# Replacement by Replacement: A Minibinder for the UPF0213 Protein in ldhD 5'region

The target is the bacterial UPF0213 protein in ldhD 5'region.

Target sequence: MEAPSENGFYFYVLWCADQTLYTGYTVNLKQRVARHNSGQGAKYTRVPKRRPVQLLYYESFENQHDAMSAEYFFKKQSRKEKLKYLKNNGVIVTTFSH

Starting binder sequence: DEREALIEAVLEVLEFVAAFLEGDGDEKAIEKFLERIDELAKLLGNTKDIEEVKEEFKRLFESDKPDYDALEDAIEDFFDVVSDSDEGAAASR

This is the structural model for those sequences.
Amino acid sequence: MEAPSENGFYFYVLWCADQTLYTGYTVNLKQRVARHNSGQGAKYTRVPKRRPVQLLYYESFENQHDAMSAEYFFKKQSRKEKLKYLKNNGVIVTTFSH
Amino acid sequence: DEREALIEAVLEVLEFVAAFLEGDGDEKAIEKFLERIDELAKLLGNTKDIEEVKEEFKRLFESDKPDYDALEDAIEDFFDVVSDSDEGAAASR
């Protein structure tokens, strides 16, 4: 999914290389994804097996409080609930099994 | 009750962070924020991980120059610790 170029208040979901979901908040989504991929971002994505990350999904909000609130409440959901939410918004991920 | 207290504490942290990003905040507000983080550590029973996140925020608040990328890192690290410390959120990824 292509990140918007403009600043805003974004809640977003990443697909990590270890097939995990990671959720965040940012005002500049392109810059944030690049920071995750550089290994200089949040602790979760500093682990090499989790990179590269892909932007799966984002929502824009009217202010930072609402975007951060969305991040917090989404993080509390189970993986199944997260995948169901993404599917309901037209996002389906493919997992590897050997 | 304990879960409600946790949610309230997190929302108060969100309110401070939002105000700080808008340029509002003084030494008293920072002191109250750090106190609230300490209360949250008690609620979660996770002093070590919460203290690390608290130090991330302290470094940002003490810096002469705003680092919004590092602030976004600290926010994400904070919510990760809170989520991982809450029983029942461990299988969230």
């Amino acid at each position: 999914m292509e990140a918007p170029s403009e600043n805003g208040f974004y809640f977003y979901v990443l697909w990590c290389a270890d097939q995990t979901l990671y959720t965040g908040y940012t005002v500049n989504l392109k810059q944030r994804v690049a920071r995750h991929n550089s290994g200089q971002g949040a602790k979760y994505t500093r682990v090499p097996k989790r990179r590269p990350v892909q932007l799966l999904y984002y929502e824009s909000f009217e202010n930072q409080h609402d975007a951060m609130s969305a991040e917090y409440f989404f993080k509390k959901q189970s993986r199944k609930e997260k995948l169901k939410y993404l599917k309901n918004n037209g996002v389906i991920v493919t997992t590897f099994s050997h | 009750d304990e879960r409600e207290a946790l949610i309230e504490a997190v929302l108060e942290v969100l309110e401070f962070v939002a105000a700080f990003l808008e340029g509002d905040g003084d030494e008293k507000a920072i002191e109250k924020f750090l106190e609230r983080i300490d209360e949250l550590a008690k609620l979660l029973g996770n002093t070590k991980d919460i203290e690390e996140v608290k130090e991330e925020f302290k470094r940002l608040f003490e810096s002469d120059k705003p680092d919004y990328d590092a602030l976004e890192d600290a926010i994400e690290d904070f919510f990760d610790v809170v989520s991982d410390s809450d029983e029942g959120a461990a299988a969230s990824r």

Every structure here, and every effect on binding, is computed from models; none has been tested by experiment.

## Step 1: p.Leu11Phe + p.Glu72Asp + p.Glu76Arg

Is the p.Leu11Phe + p.Glu72Asp + p.Glu76Arg variant worth synthesizing if the goal is tighter binding than the starting binder, which is the first running best?

Prediction: No, it probably binds far worse. The starting binder stays the running best. Before the change, binder Leu11 on helix 1 only grazes target Phe73. On helix 4, binder Glu72 lies against target Tyr25 and Thr26 and hydrogen-bonds to Thr26 and the backbone of Val27. Binder Glu76 forms a salt bridge with target Arg32 and hydrogen bonds with Tyr12 and His36. With all three replacements, the model no longer settles on a dependable placement, so the new contacts cannot be read. One plausible inference is that Arg76 sets positive charge near target Arg32, but the three replacements come together and none can be singled out.

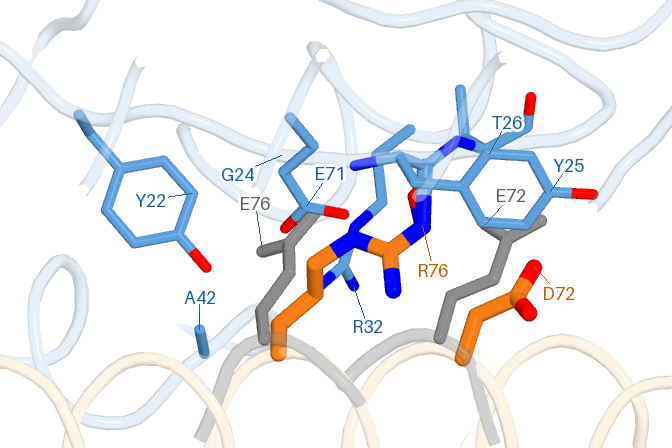
Close-up of p.Glu76Arg and p.Glu72Asp, with the old side chains in gray, the new ones in orange, and target residues including Tyr22, Tyr25, Thr26 and Arg32 in blue. In every panel, a dashed line is a polar contact in that particular model; some don't hold up in repeat predictions, and the text doesn't count them.

## Step 2: p.Asp69Glu + p.Val82Phe

What is the binding outcome of p.Asp69Glu + p.Val82Phe?

Prediction: A reduction, so the pair is not carried forward. Binder Asp69, on helix 4, hydrogen-bonds to target Gln31 and rests against Arg35, while its backbone hydrogen-bonds to Arg32. Glu69 keeps all of this and adds a salt bridge with Arg35. Binder Val82, also on helix 4, lightly touches target Tyr72; Phe82 lightly touches Lys76 instead. Elsewhere, binder Glu72 even gains a salt bridge with target Arg32. These contacts do not explain the decline, which is a useful caution: a longer list of interactions need not mean a better predicted binder.

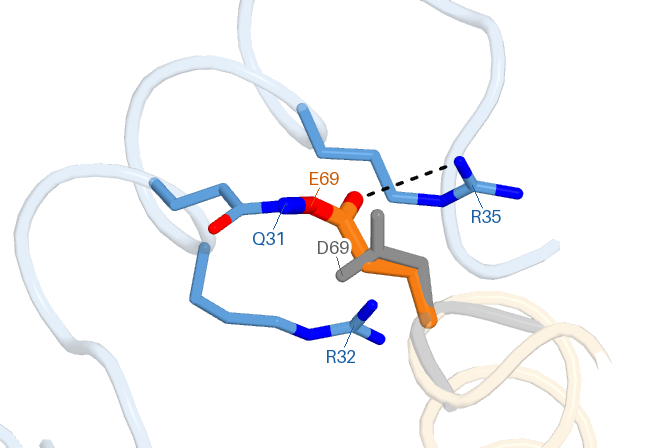
Close-up of p.Asp69Glu, with target residues Gln31, Arg32 and Arg35.

## Step 3: p.Val10Thr

True or false: relative to the running best, p.Val10Thr would favor binding to the target.

Prediction: False; binding would be about the same. The running best keeps Val10. This residue sits on binder helix 1 and lies against target Tyr72, and Thr10 does the same. The likely reason is size: threonine is close to valine in bulk, so it can cover the same ring despite its added hydroxyl.

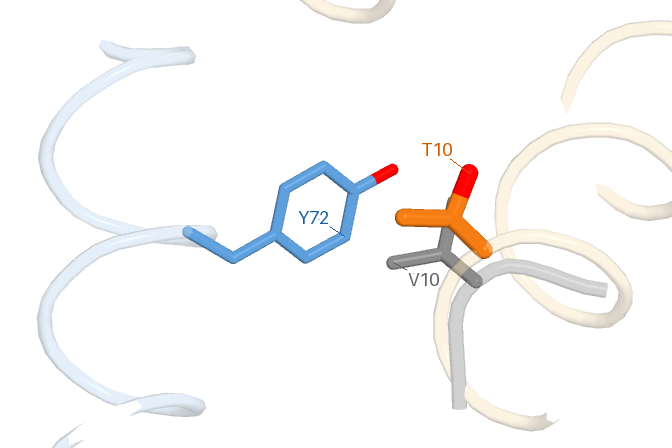
Close-up of p.Val10Thr, with target residue Tyr72.

## Step 4: p.Asp69Tyr + p.Ser92Ala

True or false: p.Asp69Tyr + p.Ser92Ala would cost the binder some of its binding to the target.

Prediction: True, and the expected loss is large. Neither replacement is kept. Binder Tyr69 gives up the hydrogen bonds to target Gln31 and Arg32 and merely brushes Arg32 and Arg35. Ser92, in the binder's C-terminal loop, had a backbone hydrogen bond to target Lys82; Ala92 has no steady contact. The binder also shifts on the target, and binder Glu72 comes away from Tyr25 and Thr26. Losing a negative charge beside two arginines is a likely contributor, though the pair does not show how much each replacement matters.

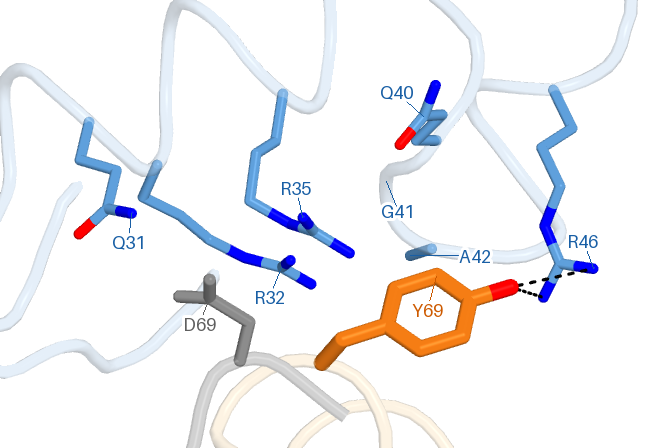
Close-up of p.Asp69Tyr, with target residues including Gln31, Arg32 and Arg35.

## Step 5: p.Glu15Gly

Explain whether the p.Glu15Gly variant gains or loses affinity for the target compared with the running best.

Prediction: It loses affinity, so Glu15 stays. This helix 1 residue only skims target His65, and Gly15 does likewise, so the local contact says little. The larger differences are elsewhere. Binder Glu52 loses its salt bridge with target Lys43, and Asp69 loses its hydrogen bonds to Gln31 and Arg32. Against that, binder Ile7 now meets Phe73, Leu11 gains a backbone hydrogen bond to His65, and Glu76 gains a hydrogen bond to Tyr22. The losses may outweigh the gains, but the contacts do not settle why.

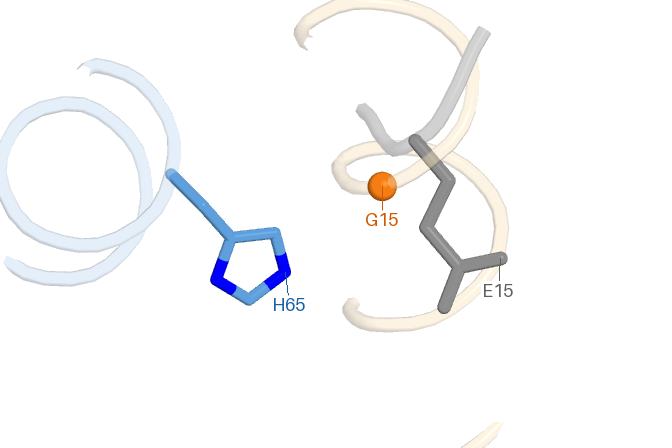
Close-up of p.Glu15Gly, with target residue His65.

## Step 6: p.Glu22Gln + p.Glu52Gln + p.Arg93Leu

After p.Glu22Gln + p.Glu52Gln + p.Arg93Leu, does the binder bind the target more or less avidly?

Prediction: Much less avidly, it seems, and the running best is unchanged. Position 22, on binder helix 1, has no steady target contact before or after. On helix 3, Glu52 holds target Lys43 through a salt bridge; the neutral Gln52 cannot, and makes no steady contact. In the C-terminal loop, Arg93 lies against target Thr20 and Tyr44, while its backbone hydrogen-bonds to Leu21 and Arg79. Leu93 loses all of these. Two anchoring points vanish together, so their separate costs remain unknown.

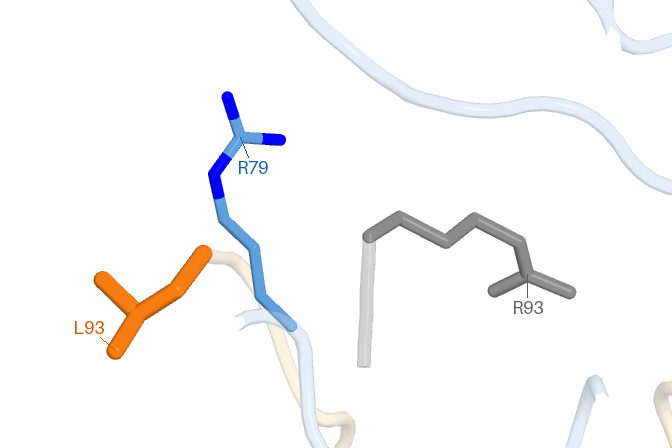
Close-up of p.Arg93Leu, with the old binder laid onto the new pose and target residue Arg79.

## Step 7: p.Ile7Glu + p.Glu76Asp + p.Asp86Glu

Is the p.Ile7Glu + p.Glu76Asp + p.Asp86Glu variant worth synthesizing if the goal is tighter binding?

Prediction: Yes, likely worth it. It becomes the running best, and Glu7, Asp76 and Glu86 are carried forward. On binder helix 1, Ile7 only grazes target Tyr72 and Lys76; Glu7 reaches Phe73 and forms a salt bridge with Lys76. On helix 4, the shorter Asp76 gives up hydrogen bonds to Tyr12, His36 and the Tyr25 backbone, but keeps the salt bridge with Arg32 and its place against Tyr22. Glu86, in the loop after helix 4, lightly touches Tyr72 and Lys76. Opposite charges at Glu7 and Lys76 offer a reasonable explanation, but the three replacements are not separated.

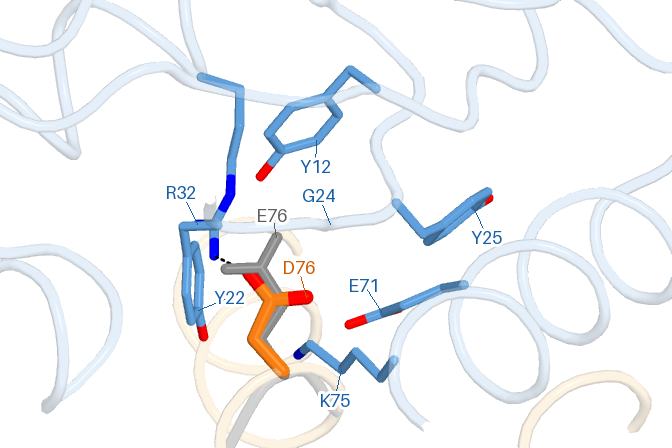
Close-up of p.Glu76Asp, with target residues including Tyr12, Tyr22, Tyr25 and Arg32.

## Step 8: p.Ser83Asn + p.Glu86Ala

What is the binding outcome of p.Ser83Asn + p.Glu86Ala?

Prediction: No meaningful shift, so Ser83 and Glu86 stay. In the running best, Ser83 on binder helix 4 lies against target Lys75; Asn83 hydrogen-bonds to that residue's backbone. Ala86 loses the faint touch that Glu86 had with Tyr72 and Lys76. Elsewhere, binder Phe79 comes away from Met68. The modest local gain and losses may simply offset one another.

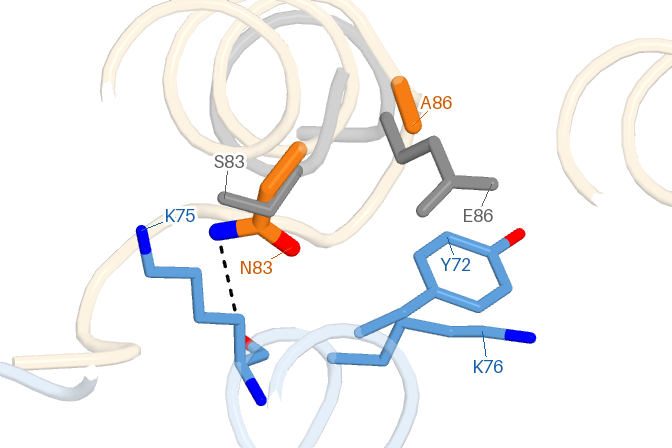
Close-up of p.Ser83Asn and p.Glu86Ala, with target residues Tyr72, Lys75 and Lys76.

## Step 9: p.Glu72Phe + p.Asp76Asn

True or false: relative to the running best, p.Glu72Phe + p.Asp76Asn would favor binding to the target.

Prediction: False; it would strongly disfavor binding, and neither replacement is kept. On binder helix 4, Glu72 has a salt bridge with target Arg32 and hydrogen bonds to Thr26 and the Val27 backbone. Phe72 swaps these for broad contact with Tyr25, Thr26, Val27 and Arg32. Asn76 gains hydrogen bonds to Tyr12 and the Tyr25 backbone, but loses Asp76's salt bridge with Arg32. The likely common thread is that both replacements remove negative charge near Arg32, and the new contacts do not appear to make up for it.

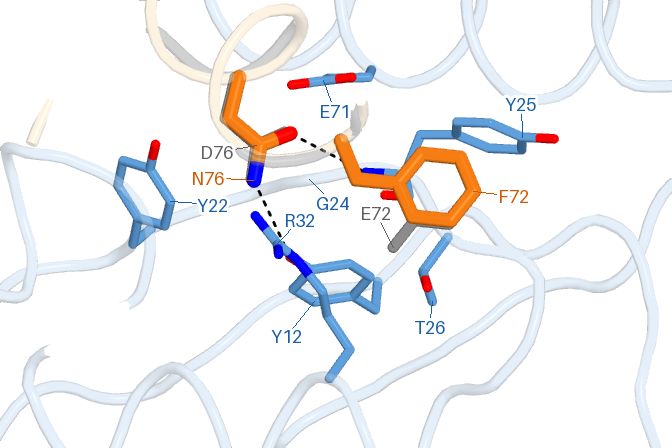
Close-up of p.Asp76Asn and p.Glu72Phe, with target residues including Tyr12, Tyr25, Thr26 and Arg32.

## Step 10: p.Glu52Lys + p.Glu86Asp

True or false: p.Glu52Lys + p.Glu86Asp would cost the binder some of its binding to the target.

Prediction: True, and a large share of binding is expected to be lost. The running best keeps both glutamates. On binder helix 3, Glu52 pairs with target Lys43, whereas Lys52 has no steady contact. Asp86 also loses the light touch of Glu86 on Tyr72 and Lys76. On helix 1, binder Glu7 leaves Phe73 and Leu14 leaves His65 and Ser69. Two lysines repel, which probably makes position 52 a poor place for positive charge, but the pair leaves the exact share open.

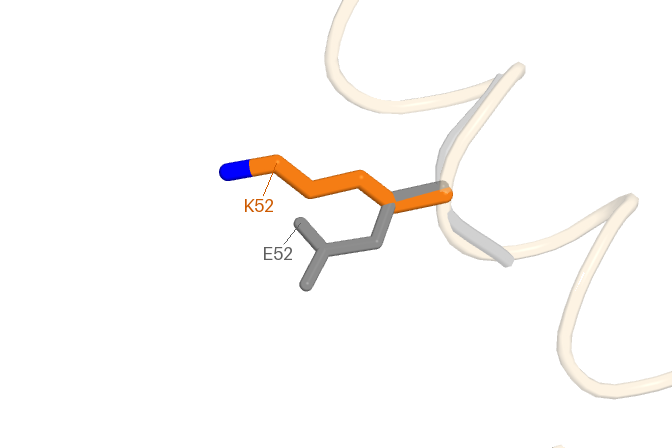
Close-up of p.Glu52Lys, with the old binder laid onto the new pose and no target residue close enough to be drawn.

## Step 11: p.Leu14Tyr

Explain whether the p.Leu14Tyr variant gains or loses affinity for the target compared with the running best.

Prediction: It loses affinity, so Leu14 remains. This helix 1 residue nestles against target His65, Met68 and Ser69. Tyr14 keeps Met68 and Ser69 but loses His65. Its neighbors suffer too: binder Glu7 and Leu11 both leave Phe73, and Ala18 leaves His65. A few contacts appear on helix 4, including Val82 against Tyr72. Tyrosine is bulkier than leucine, so crowding along helix 1 is a reasonable inference.

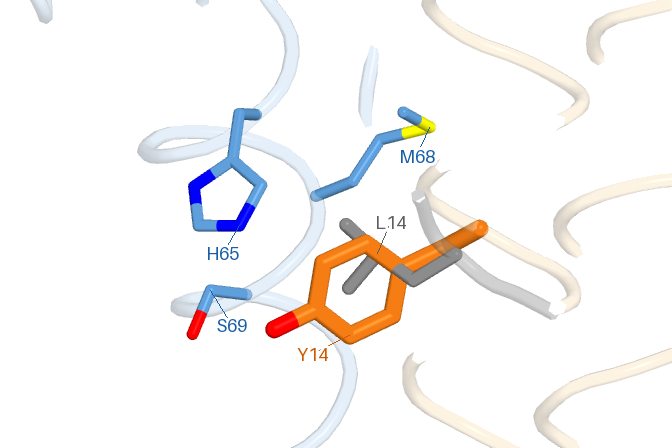
Close-up of p.Leu14Tyr, with target residues His65, Met68 and Ser69.

## Step 12: p.Asp73Pro

After p.Asp73Pro, does the binder bind the target more or less avidly?

Prediction: Less avidly, it seems, and Asp73 is retained. On binder helix 4, Asp73 forms salt bridges with target Arg32 and Arg35 and hydrogen-bonds to the backbone of Ala42. Pro73 keeps only a contact with Arg32. Farther away, binder Asp69 loses its hydrogen bond to Gln31 and Glu15 loses its own to His65, while Asp76 gains one to the Tyr25 backbone. The likely reason is that proline has no charge with which to answer the two arginines.

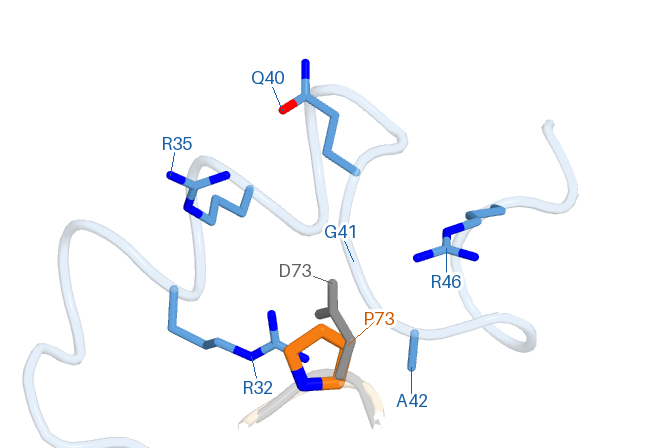
Close-up of p.Asp73Pro, with target residues including Arg32, Arg35, Gly41 and Ala42.

## Step 13: p.Arg93Leu

Is the p.Arg93Leu variant worth synthesizing if the goal is tighter binding?

Prediction: No, it probably binds worse, and Arg93 stays. Tested alone, Leu93 loses the contacts with target Thr20 and Tyr44 and the backbone hydrogen bonds to Leu21 and Arg79. Binder Ala91 and Ser92 also lose their backbone hydrogen bonds, to Arg79 and Lys82. Since leucine still has a backbone, the inference is that the whole tail comes loose once the arginine side chain is gone. The same replacement was part of step 6, where the larger drop came with two others.

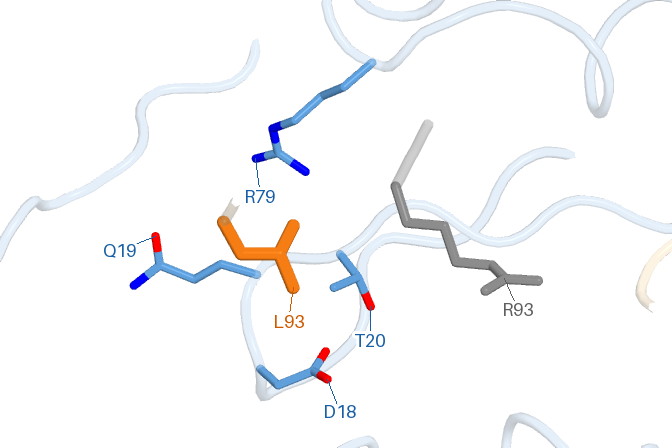
Close-up of p.Arg93Leu, with the old binder laid onto the new pose and target residues Asp18, Gln19, Thr20 and Arg79.

## Step 14: p.Glu15Met

What is the binding outcome of p.Glu15Met?

Prediction: No meaningful shift, and the running best keeps Glu15. In this background, Glu15 on binder helix 1 hydrogen-bonds to target His65 and lies against it; Met15 only skims it. Binder Leu14 also leaves His65, while Phe79 gains contact with Lys75. The inference is that the hydrogen bond to His65 contributes little to predicted binding.

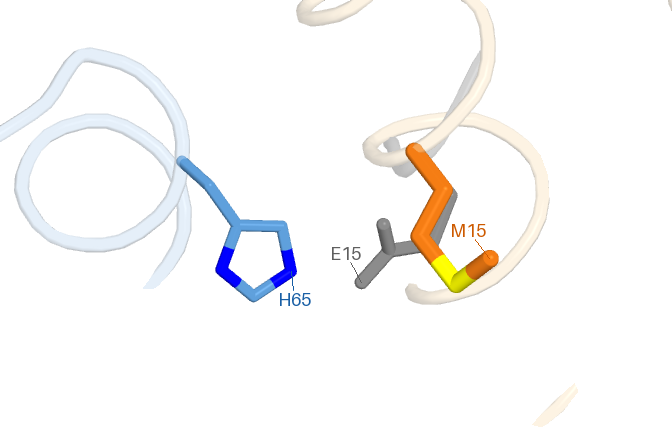
Close-up of p.Glu15Met, with target residue His65.

## Step 15: p.Glu15Gly + p.Ser83Val

True or false: relative to the running best, p.Glu15Gly + p.Ser83Val would favor binding to the target.

Prediction: True. The pair becomes the running best, carrying Gly15 and Val83 forward. Gly15 gives up the hydrogen bond to target His65 and keeps only a slight touch. On binder helix 4, Ser83 meets Lys75 alone, whereas Val83 covers Tyr72, Lys75 and Lys76. Nearby, Phe79 regains Lys75 and Glu86 gains a hydrogen bond to Tyr72. Valine's larger nonpolar surface is a plausible source of the gain. Gly15 alone was predicted to hurt in step 5, but in an earlier background, so its share here is unclear.

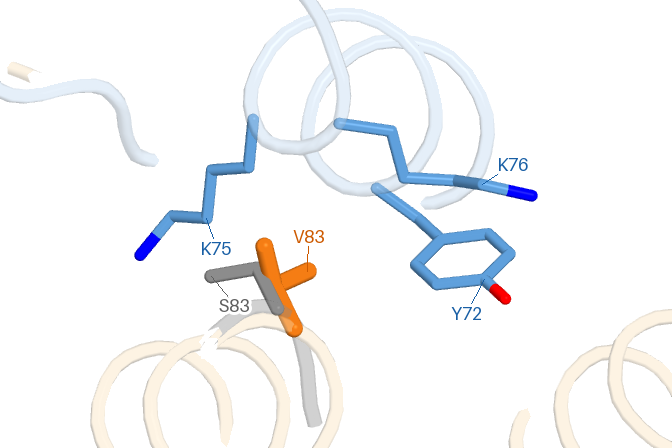
Close-up of p.Ser83Val, with target residues Tyr72, Lys75 and Lys76.

## Step 16: p.Phe79Leu

True or false: p.Phe79Leu would cost the binder some of its binding to the target.

Prediction: False; it gains binding, and Leu79 joins the running best. On binder helix 4, Phe79 touches target Met68, Glu71, Tyr72 and Lys75; Leu79 gives up only Met68. On helix 1, binder Glu7 now reaches Tyr72, and Leu11 meets His65 and adds a backbone hydrogen bond to it. Leu14 loses His65 and Ser69, and Asp77 loses Ala42. Perhaps the smaller leucine leaves its neighbors more room to settle, though the contacts alone do not prove it.

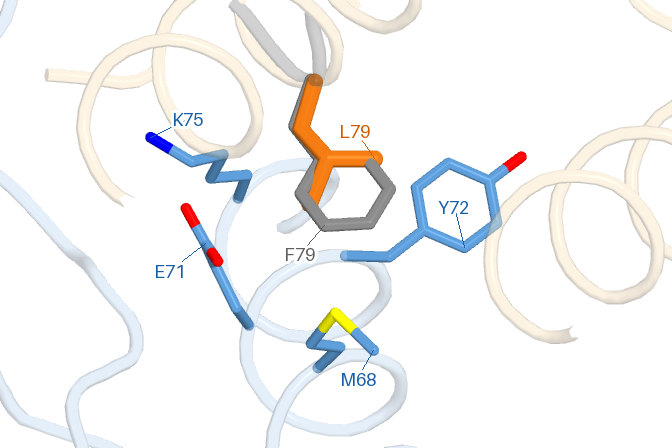
Close-up of p.Phe79Leu, with target residues Met68, Glu71, Tyr72 and Lys75.

## The overall best

The binder from step 16 is the overall best, and is predicted to bind far better than the starting one. It carries p.Ile7Glu, p.Glu15Gly, p.Glu76Asp, p.Phe79Leu, p.Ser83Val and p.Asp86Glu.

Final binder sequence: DEREALEEAVLEVLGFVAAFLEGDGDEKAIEKFLERIDELAKLLGNTKDIEEVKEEFKRLFESDKPDYDALEDAIDDFLDVVVDSEEGAAASR

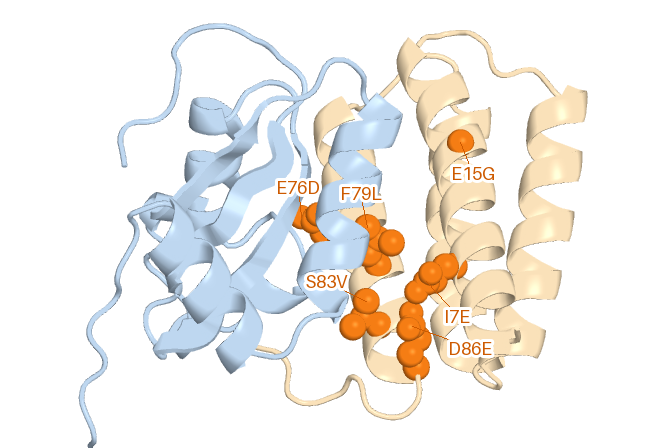
The whole final complex, with the target in pale blue, the binder in pale orange, and the side chains that differ from the start as orange spheres.

## What this target wants from a binder

The predictions favor an acidic face on helix 4. Asp69, Glu72, Asp73 and Asp76 meet target Arg32, Arg35 and the nearby strand and loop. Every variant that removed charge here scored as a loss, although only p.Asp73Pro was tested alone, and proline can also disturb a helix. Charge is not the whole story: Glu69 kept it and still came in a losing pair. At position 76, aspartate is favored, but only as part of a winning trio.

Acids also suit the lysines. Glu52 faces Lys43, and both glutamine and lysine there belonged to badly losing combinations. Glu7 and Glu86 face Lys76 in the final model, with Glu7 arriving in that same trio.

Between these charges, the target's Tyr72 and Met68 surface calls for compact, mostly nonpolar side chains. Leu79 is favored over phenylalanine, and Leu14 over tyrosine. Val83 looks promising, though it came with Gly15. Position 10 accepts valine or threonine equally. Position 15 looks tolerant of methionine, while glycine's effect seems to depend on its surroundings.

At the C-terminus, the predictions favor keeping Arg93, which appears to hold the tail against the target. What they advise against is positive or neutral side chains opposite the target's arginines and Lys43, bulky rings at positions 14 and 79, and trusting a contact count alone.